# Mutating an antibody against a clostridial cobalt transporter

The target is a cobalt transporter from Clostridia, possibly just one domain of it. The site is a largely helical surface mixing hydrophobic and charged side chains. The binder is an antibody Fv.

Target sequence: MHHDHEHEGCCHSHEEGHAHEHHHEHGCAACGGCNADPKAELKALMKYMVGHNASHANELAQLAAKLKDLGEDTAYEQIMLAVSDFEKGNMRLSTVLAAME

Starting design: VH: EVQLVESGAEVKKPGSSVKVSCKASGGSFKKSIITWVRQAPGQGLEWVGGFIPVVELTNYAQKFQGRVTITADESTSTAYMELTSLTSEDTAVYYCARADLANYTALNPWGQGTLVTVSS VL: DIQLTQSPSSLSASVGDRVTITCQASQDYGLDVNWYQQKPGKAPNLLIYDTSKLQTGVPSRFRGSGSGTDFTFTISSLQPEDIATYYCQQVFLQRWTFGQGTRLEIK

The two are predicted to dock like this:
């Protein structure tokens, strides 16, 4: 699993390319002096994933329509039910995001 | 307890644009889906488009794609719908309506409606 | 794209009558329907959500039922204040669809 946590800490002494002028050499949660917020980064990732999921659900619906045109009615019906389940799940994720803010 | 208050009636010439506002109060704007529904005189309800603030997702009805822009200002809890290239066929009452994310299919409450009249 | 077709488009009934309105979806996507009442000059008002659940404050004479593509809205005993246009509605992929409406009048 390739999950990068490169910005999870508040220690910024190795960062270049953008002016990350962090004179606060403190641990994140323990010292309270970091500008980095790991929770905010996770929320941003979740927002991205919700948008991505919506795009995929639309693509699946388009694929299902093509299968119906080819006579695959059972596949079409099952995929459209799956798309509905994707939407329900995606709205539940959106509810989680709203509660965290 | 959530209330939606829309901007006032507008009279527009063909080819111009209109921007209707919808201010939400009494609830969390981030827990909302804000959608826009119009109703031409004597006609039924027609969905225009909607927006989900917490994830910044926008959807438009195909009929309006390219002419409508829906935006929001979370600091004022206000949604906006702008419709361009107006014709007399766009004369309608424009409602905003809210769905709670936890019950995202049902619209409650609705704004009072904004009458937009397009006449030469 | 979902289309919702209501029947009838209009009807007249007497106070005390049982009124039935149907809503047929063009496709079965496993969705519920919602029902709205709209009085002249007013915004629509939610009556029933998730096919059969009454919105808070809605009288129990209003009922909803159905599944798949076939949904029914019933007023068990028509009251004078029930004169309105009624709409069914679904949401699929954050696209909102309304039926064409059913205009209800007192005879």
């Amino acid at each position: 699993m390739h999950h990068d946590h490169e910005h999870e800490g508040c220690c910024h002494s190795h960062e270049e390319g953008h002016a990350h002028e962090h004179h606060h050499e403190h641990g994140c949660a323990a010292c309270g002096g970091c500008n980095a917020d790991p929770k905010a980064e996770l929320k941003a990732l979740m927002k991205y994933m919700v948008g991505h999921n919506a795009s995929h659900a639309n693509e699946l619906a388009q694929l299902a329509a093509k299968l119906k045109d080819l006579g695959e009615d059972t596949a079409y019906e099952q995929i459209m039910l799956a798309v509905s389940d994707f939407e329900k799940g995606n709205m539940r994720l959106s509810t989680v995001l709203a509660a965290m803010e | 307890e959530v209330q939606l208050v829309e901007s006032g009636a507008e009279v527009k010439k063909p080819g111009s644009s209109v921007k209707v506002s919808c201010k939400a109060s009494g609830g969390s704007f981030k827990k909302s889906i804000i959608t826009w529904v119009r109703q031409a005189p004597g006609q039924g309800l027609e969905w225009v488009g909607g927006f989900i603030p917490v994830v910044e997702l926008t959807n438009y009805a195909q009929k309006f794609q390219g002419r409508v822009t829906i935006t929001a200002d979370e600091s004022t809890s206000t949604a906006y719908m702008e419709l361009t290239s107006l014709t007399s066929e766009d004369t309608a009452v424009y409602y905003c309506a809210r769905a709670d994310l936890a019950n995202y299919t049902a619209l409650n409450p609705w704004g009072q409606g904004t009458l937009v009249t397009v006449s030469s | 794209d979902i289309q919702l077709t209501q029947s009838p488009s209009s009807l007249s009934a007497s106070v005390g009558d049982r009124v039935t309105i149907t809503c047929q979806a063009s496709q079965d996507y496993g969705l519920d329907v919602n029902w709205y009442q709209q009085k002249p000059g007013k915004a629509p008002n939610l009556l029933i959500y998730d096919t059969s659940k009454l919105q808070t404050g809605v009288p129990s004479r209003f009922r909803g039922s159905g599944s798949g593509t076939d949904f029914t809205f019933t007023i068990s005993s028509l009251q004078p204040e029930d004169i309105a246009t009624y709409y069914c509605q679904q949401v699929f992929l954050q696209r909102w669809t309304f039926g064409q409406g059913t205009r209800l009048e007192i005879k």

Binder residues carry H: (heavy chain) or L: (light chain), numbered sequentially along each chain; unprefixed residues are the target's. Every structure and change in binding here is computed, not measured. Each mutant is compared with the parent sequence, the best design so far.

## H:Tyr104→Pro + L:Val91→Gln

Q: H:Tyr104 in CDR-H3 lies against Glu87, Lys88 and Met91, while L:Val91 in CDR-L3 grazes Glu87. With only these mutations, would predicted binding stay the same?

A: No, it would decrease. The glutamine hydrogen-bonds to Glu87, but proline retains only Met91. The lost aromatic surface may outweigh the new bond.

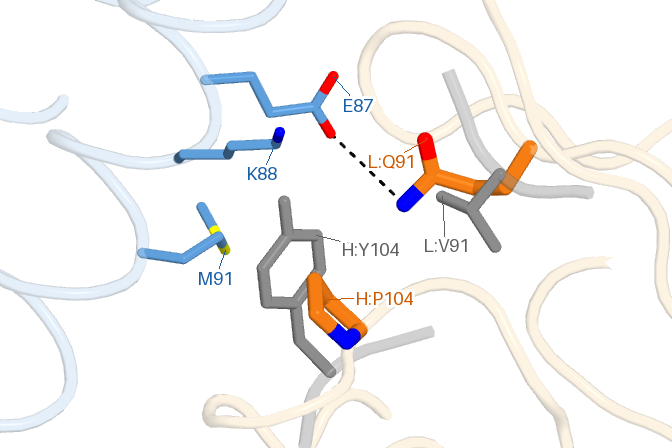
H:Tyr104→Pro + L:Val91→Gln near Glu87, Lys88 and Met91, with old side chains gray, new ones orange and target residues blue. Here and below, any dashes link polar atoms that lie close in one sampled model; the discussion ignores those that don't recur across predictions.

## H:Glu56→Asp + H:Asn108→Asp + L:Val91→Ser + L:Trp96→Thr

Q: Of these residues, only L:Val91 reaches the target, brushing Glu87. Do the mutations push predicted affinity up or down?

A: Neither, it seems. None of the replacements makes steady contact, so these positions probably contribute little here, although L:Leu93 loses Ala57.

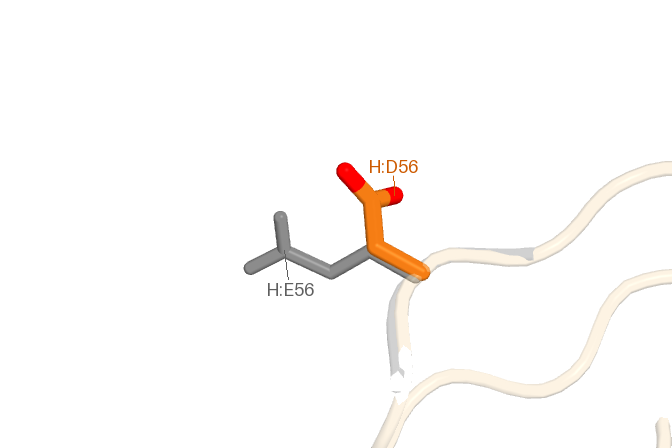
H:Glu56→Asp, with no target residue close enough to draw.

## H:Val54→Phe + L:Val91→Ile

Q: H:Val54 in CDR-H2 nestles against Ser94, Leu97 and Ala98; L:Val91 skims Glu87. Does this pair raise, lower or preserve predicted binding?

A: It lowers it sharply. No reliable complex emerges, so any explanation is tentative, but phenylalanine may not fit valine's niche.

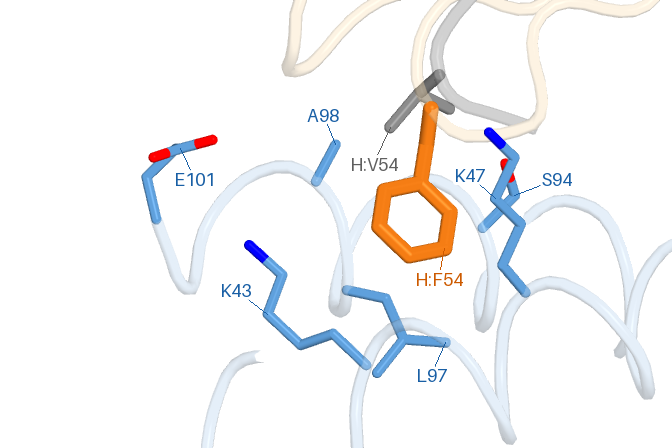
H:Val54→Phe beside Ser94, Leu97 and Ala98.

## H:Lys30→Arg + L:Gln27→Leu + L:Tyr29→Ala + L:Leu31→Ile

Q: H:Lys30 in CDR-H1 forms a salt bridge with Glu101. In CDR-L1, L:Gln27 and L:Tyr29 hydrogen-bond to Tyr76, L:Tyr29 also meets Met80, and L:Leu31 brushes Ser84. Does modelled binding drop?

A: No, it climbs, and this mutant becomes the parent sequence. Arginine keeps the bridge and adds hydrogen bonds to the Leu97 and Ala98 backbone. L:Leu27 covers Tyr76 and Met80, L:Ala29 bonds to Ser84 through its backbone, and L:Ile31 remains peripheral. Both helix-end bonding and hydrophobic packing plausibly help.

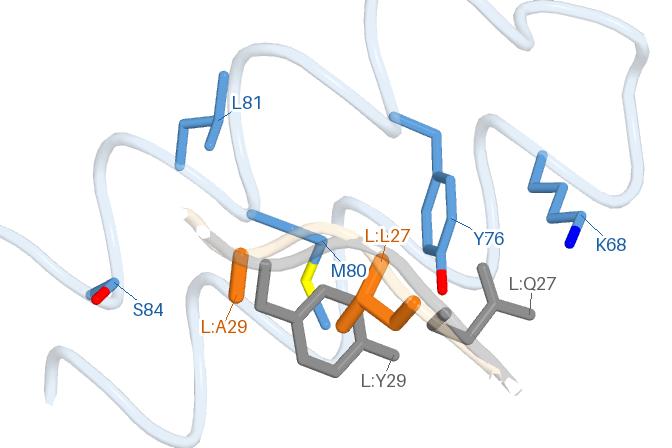
L:Tyr29→Ala + L:Gln27→Leu near Tyr76, Met80 and Ser84.

## H:Lys31→Arg + H:Ile33→Tyr + H:Leu101→Phe + L:Ala29→Gly

Q: H:Lys31 rests on Ala98, H:Ile33 grazes Met91, H:Leu101 meets Ser94 and Thr95, and L:Ala29 bonds to Ser84. Are these mutations predicted to reinforce the interaction?

A: No, they likely undermine it severely, leaving no dependable model of the complex. The added rings might crowd the helix, or glycine might loosen CDR-L1.

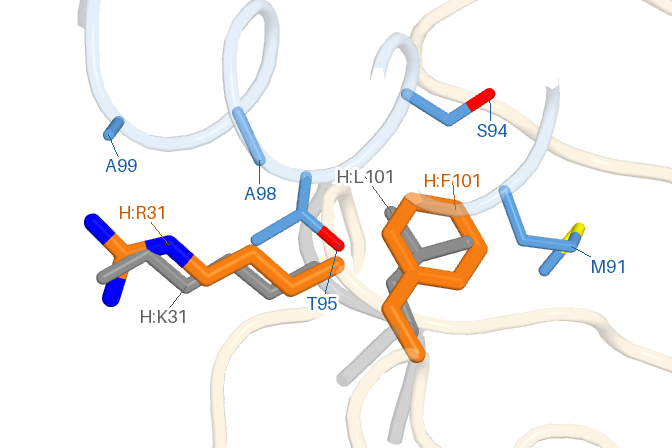
H:Leu101→Phe + H:Lys31→Arg near Ser94, Thr95 and Ala98.

## H:Tyr104→Leu + L:Ile31→Arg

Q: H:Tyr104 leans on Met91, and L:Ile31 just reaches Ser84. With only these differences, would computed binding hold?

A: No, it would fall steeply, and the antibody cannot be placed with confidence. Leucine may poorly replace the broad ring, or the added charge may be unwelcome.

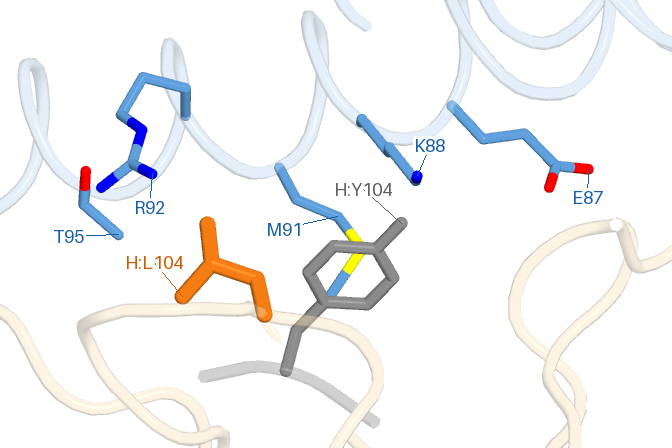
H:Tyr104→Leu near Glu87, Lys88 and Met91.

## H:Tyr104→Asn + L:Leu27→Glu

Q: H:Tyr104 contacts Met91, while L:Leu27 covers Tyr76 and Met80. Which way does this pair push expected affinity?

A: Far down. Asparagine still meets Met91. Glutamate gains a salt bridge with Lys68 and a hydrogen bond to Tyr76 but loses Met80. Such polar contacts, which compete with water, may not repay the lost hydrophobic surface.

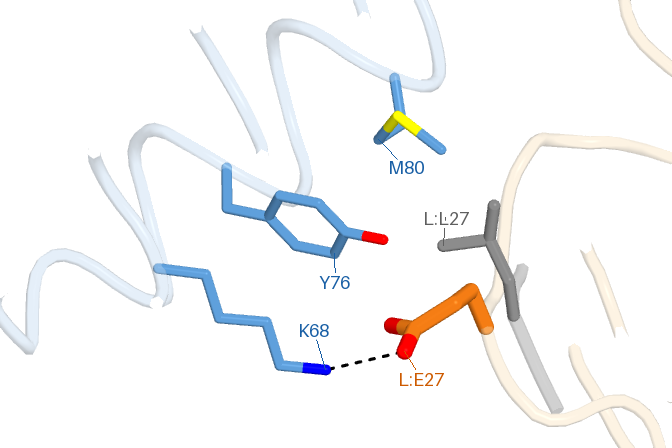
L:Leu27→Glu among Lys68, Tyr76 and Met80.

## H:Val54→Arg + H:Tyr104→Phe

Q: H:Val54 sits against Leu97 and Ala98, and H:Tyr104 against Met91. Is predicted binding raised, lowered or preserved?

A: Greatly lowered, with no trustworthy bound arrangement. A long, charged arginine in a nonpolar niche is the likelier culprit, though the missing tyrosine hydroxyl could matter.

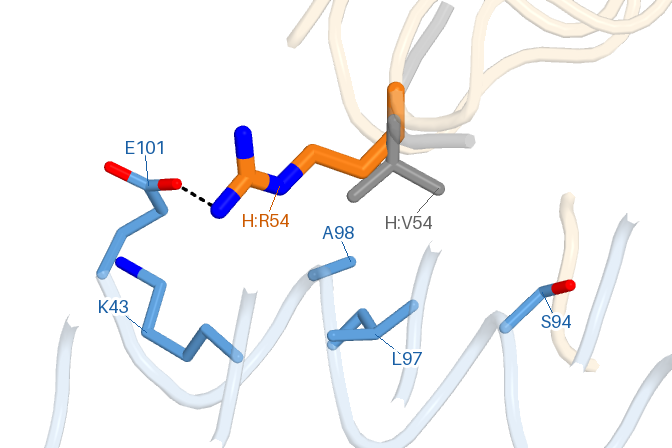
H:Val54→Arg near Lys43, Leu97 and Ala98.

## H:Arg30→Lys + H:Lys31→Asn + H:Glu56→Asp + L:Ala29→Tyr

Q: H:Arg30 engages Leu97, Ala98 and Glu101, and H:Lys31 touches Ala98. H:Glu56 now forms a salt bridge with Lys47, while L:Ala29 bonds to Ser84. Does modelled binding drop?

A: Yes, it drops. H:Lys30 loses arginine's backbone bonds and salt bridge, and the shorter asparagine and aspartate scarcely reach their partners. L:Tyr29 adds Met80, apparently too little compensation.

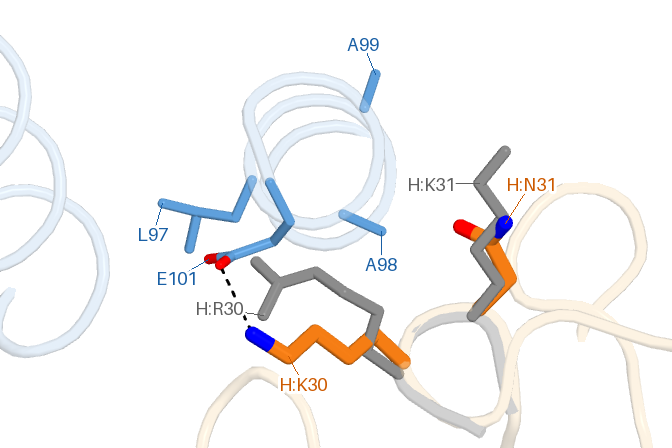
H:Arg30→Lys + H:Lys31→Asn near Leu97, Ala98 and Glu101.

## H:Val55→Ile + H:Glu56→Tyr

Q: In CDR-H2, H:Val55 touches Val50 and H:Glu56 pairs with Lys47. Is the modelled interaction likely to be reinforced?

A: No, it is likely weakened. Both partners stay in contact, but tyrosine cannot form the salt bridge, and H:Leu57 leaves Gly51. Either loss could contribute.

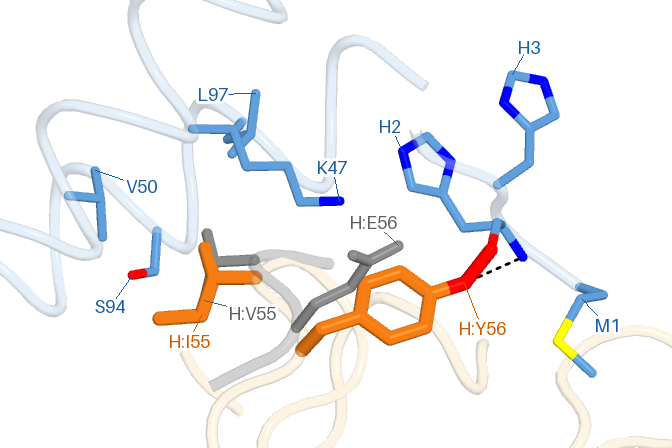
H:Val55→Ile + H:Glu56→Tyr near Lys47 and Val50.

## H:Val55→Thr + L:Gly30→Phe

Q: H:Val55 touches Val50, and the L:Gly30 backbone hydrogen-bonds to Lys88. With only these mutations, would predicted binding remain the same?

A: No, it would increase, making this the new parent sequence. Threonine keeps Val50 and adds Ser94. Phenylalanine spreads across Tyr76, Glu77, Met80 and Leu81, while the L:Asp28 backbone gains a bond to Tyr76. Covering this largely hydrophobic patch is a plausible source of the gain.

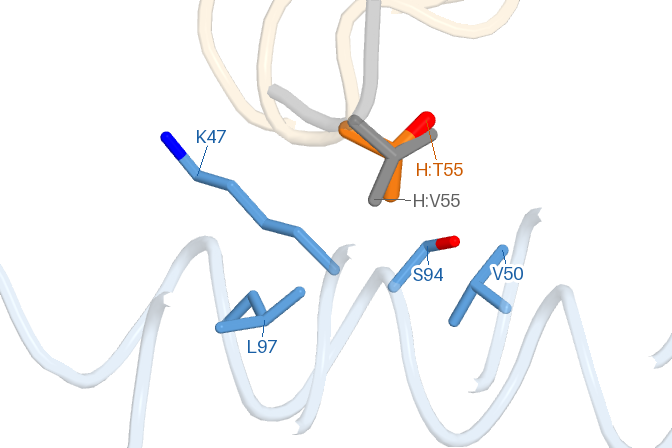
H:Val55→Thr near Val50 and Ser94.

## H:Ile52→Thr + H:Thr55→Val + L:Leu27→Gln + L:Ser52→Asp

Q: H:Ile52 contacts Met91, and H:Thr55 meets Val50 and Ser94. L:Leu27 now only skims Tyr76 and Met80, and L:Ser52 has no steady partner. Does computed affinity go up or down?

A: Neither, apparently. H:Thr52 loses Met91, valine keeps threonine's contacts, and the light-chain replacements make little or no contact. Tolerance of valine hints that L:Phe30 drove the previous gain.

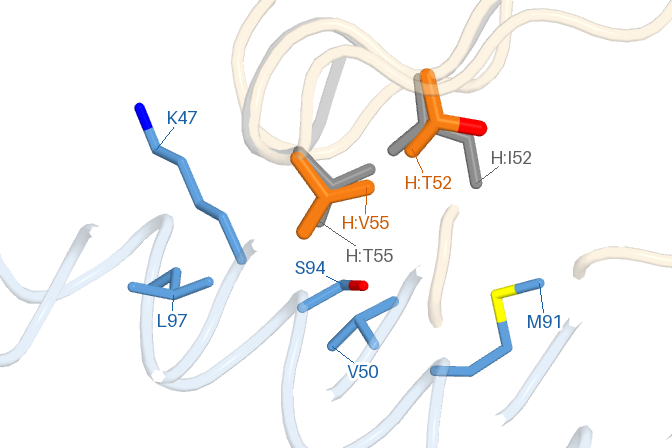
H:Thr55→Val + H:Ile52→Thr near Val50, Met91 and Ser94.

## H:Val54→Ile + L:Leu93→Ile

Q: H:Val54 touches Ser94, Leu97 and Ala98. L:Leu93 in CDR-L3 lies against Ala57, Asn58 and Val83, its backbone bonded to Glu87. Do these mutations raise, lower or preserve predicted binding?

A: They lower it greatly. H:Ile54 keeps its partners, but L:Ile93 loses Ala57 and L:Gln94 loses a hydrogen bond to Glu87. These modest shifts hardly explain the size; exact shape may matter.

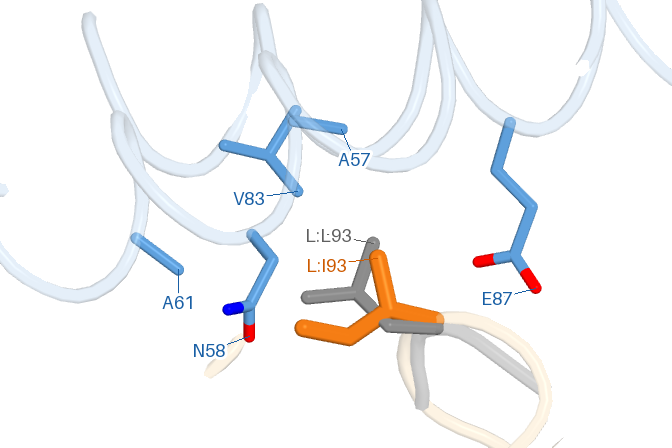
L:Leu93→Ile near Ala57, Asn58, Val83 and Glu87.

## H:Phe29→Leu + H:Arg30→Lys + H:Tyr104→Pro + L:Phe30→Gly

Q: H:Phe29 makes no steady contact, H:Arg30 bonds to the helix end, H:Tyr104 spans Glu87, Lys88 and Met91, and L:Phe30 covers the Met80 patch. Does expected binding drop?

A: Yes, steeply. H:Leu29 stays out of contact, lysine retains only Glu101, proline only Met91, and glycine makes glancing contacts. Several anchors probably weaken together.

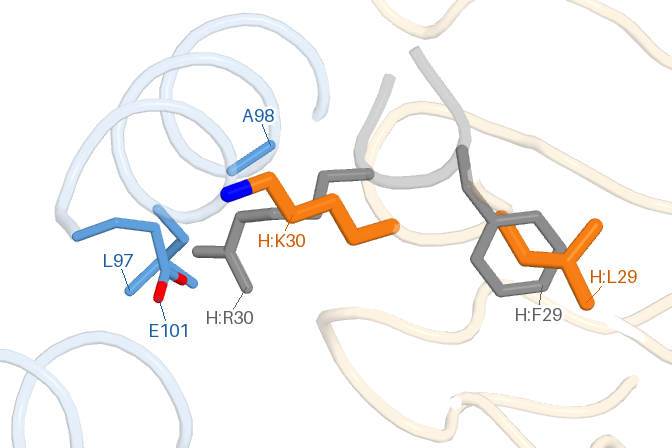
H:Arg30→Lys + H:Phe29→Leu near Leu97, Ala98 and Glu101.

## H:Val54→Asp + H:Leu101→Gly + L:Leu93→Lys + L:Gln94→Lys

Q: H:Val54 occupies its niche by Leu97, H:Leu101 touches Ser94, L:Leu93 lies by Val83, and L:Gln94 engages Glu87 and Met91. Is the predicted interaction reinforced?

A: No, it is severely undermined, and no convincing complex forms. Burying charges where hydrophobic side chains sat is probably costly, even with Glu87 near the lysines.

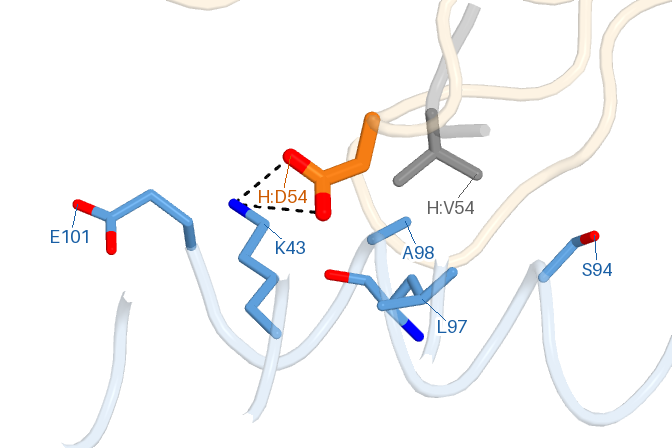
H:Val54→Asp near Ser94, Leu97 and Ala98.

## H:Leu101→Arg + L:Phe30→Asn

Q: H:Leu101 rests on Ser94, and L:Phe30 on Tyr76, Glu77, Met80 and Leu81. With just these mutations, would modelled binding stay unchanged?

A: No, it would plunge, leaving the binder's placement uncertain. Small, polar asparagine presumably cannot cover the ring's patch, and arginine may fit poorly.

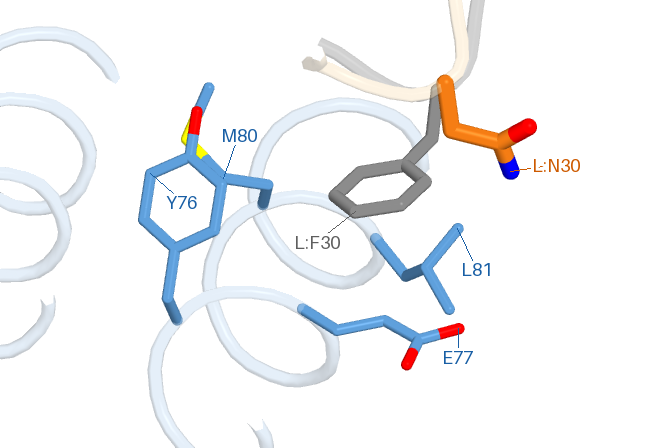
L:Phe30→Asn, overlaid on the parent sequence's pose, near Tyr76, Glu77, Met80 and Leu81.

## H:Leu57→Phe + L:Asp28→Gln + L:Ala29→Gln + L:Leu93→Ile

Q: H:Leu57 grazes Gly51 and Ala54, the L:Asp28 backbone bonds to Tyr76, L:Ala29 brushes Met80, and L:Leu93 meets Ala57, Asn58 and Val83. Does predicted affinity move up or down?

A: Far down. H:Phe57 settles on Ala54, but the glutamines make only faint contacts, the Tyr76 bond disappears, and isoleucine loses Ala57 and Asn58. The unchanged L:Phe30 loses most of its patch, suggesting that its neighbours position it.

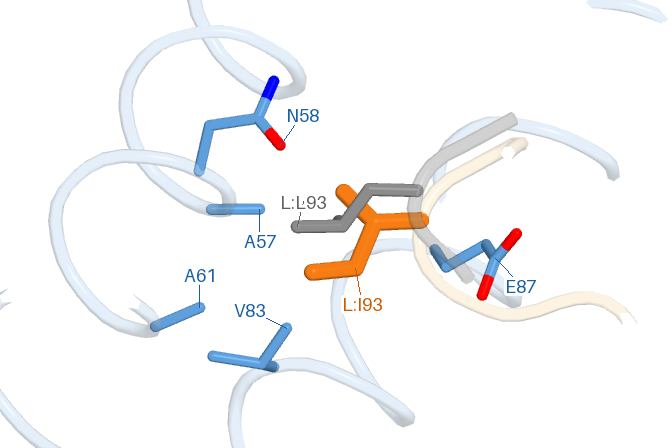
L:Leu93→Ile beside Ala57, Asn58 and Val83.

## H:Arg30→Lys + L:Asp28→Arg + L:Phe30→Leu + L:Leu93→Phe

Q: H:Arg30 bonds to the helix end, L:Asp28 to Tyr76, L:Phe30 covers the Met80 patch, and L:Leu93 lies by Val83. Is computed binding raised, lowered or preserved?

A: Lowered substantially. L:Phe93 adds Ala54 and lysine forms a salt bridge with Glu101, but the helix-end and Tyr76 hydrogen bonds vanish, and L:Leu30 only skims Leu81 and Lys88. Hydrophobicity without the ring's shape may be insufficient there.

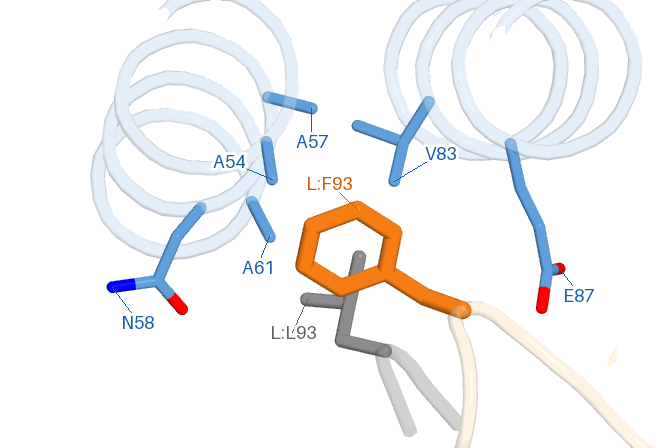
L:Leu93→Phe near Ala54, Ala57, Asn58 and Val83.

## What this target wants

The best design carries H:Lys30→Arg + H:Val55→Thr + L:Gln27→Leu + L:Tyr29→Ala + L:Gly30→Phe + L:Leu31→Ile. Its predicted binding is far better than the starting design's, with moderate confidence in the modelled interface.

Final design: VH: EVQLVESGAEVKKPGSSVKVSCKASGGSFRKSIITWVRQAPGQGLEWVGGFIPVTELTNYAQKFQGRVTITADESTSTAYMELTSLTSEDTAVYYCARADLANYTALNPWGQGTLVTVSS VL: DIQLTQSPSSLSASVGDRVTITCQASLDAFIDVNWYQQKPGKAPNLLIYDTSKLQTGVPSRFRGSGSGTDFTFTISSLQPEDIATYYCQQVFLQRWTFGQGTRLEIK

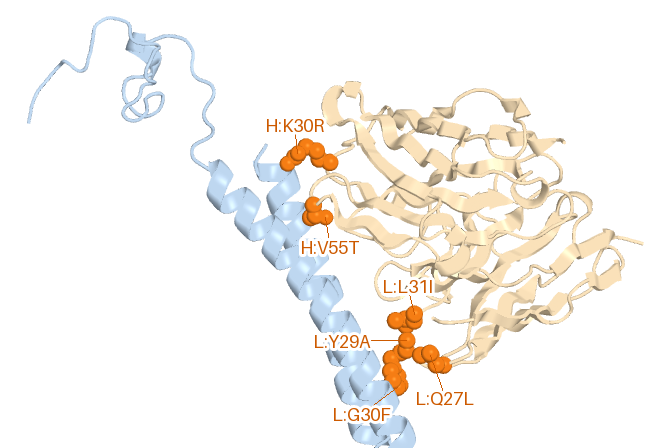
The final complex, with the target pale blue, the binder pale orange and side chains that differ from the start as orange spheres.

No mutation was tried alone, so individual roles remain inferences. The predictions favor aromatic cover from L:Phe30 over Tyr76, Met80 and Leu81, and from H:Tyr104 over Glu87, Lys88 and Met91. They favor compact H:Val54 beside Leu97 and Ala98, and H:Arg30 donating hydrogen bonds to the backbone at that helix end.

Between these anchors, the preferred designs keep hydrophobic H:Leu101, L:Phe92 and L:Leu93, with L:Gln94 bonding to Glu87. Either valine or threonine appears acceptable at H:55.

The predictions discourage extra bulk or charge at H:54, lysine at H:30, smaller residues in place of H:Tyr104 or L:Phe30, and reshaping L:Leu93 or the loop beside L:Phe30.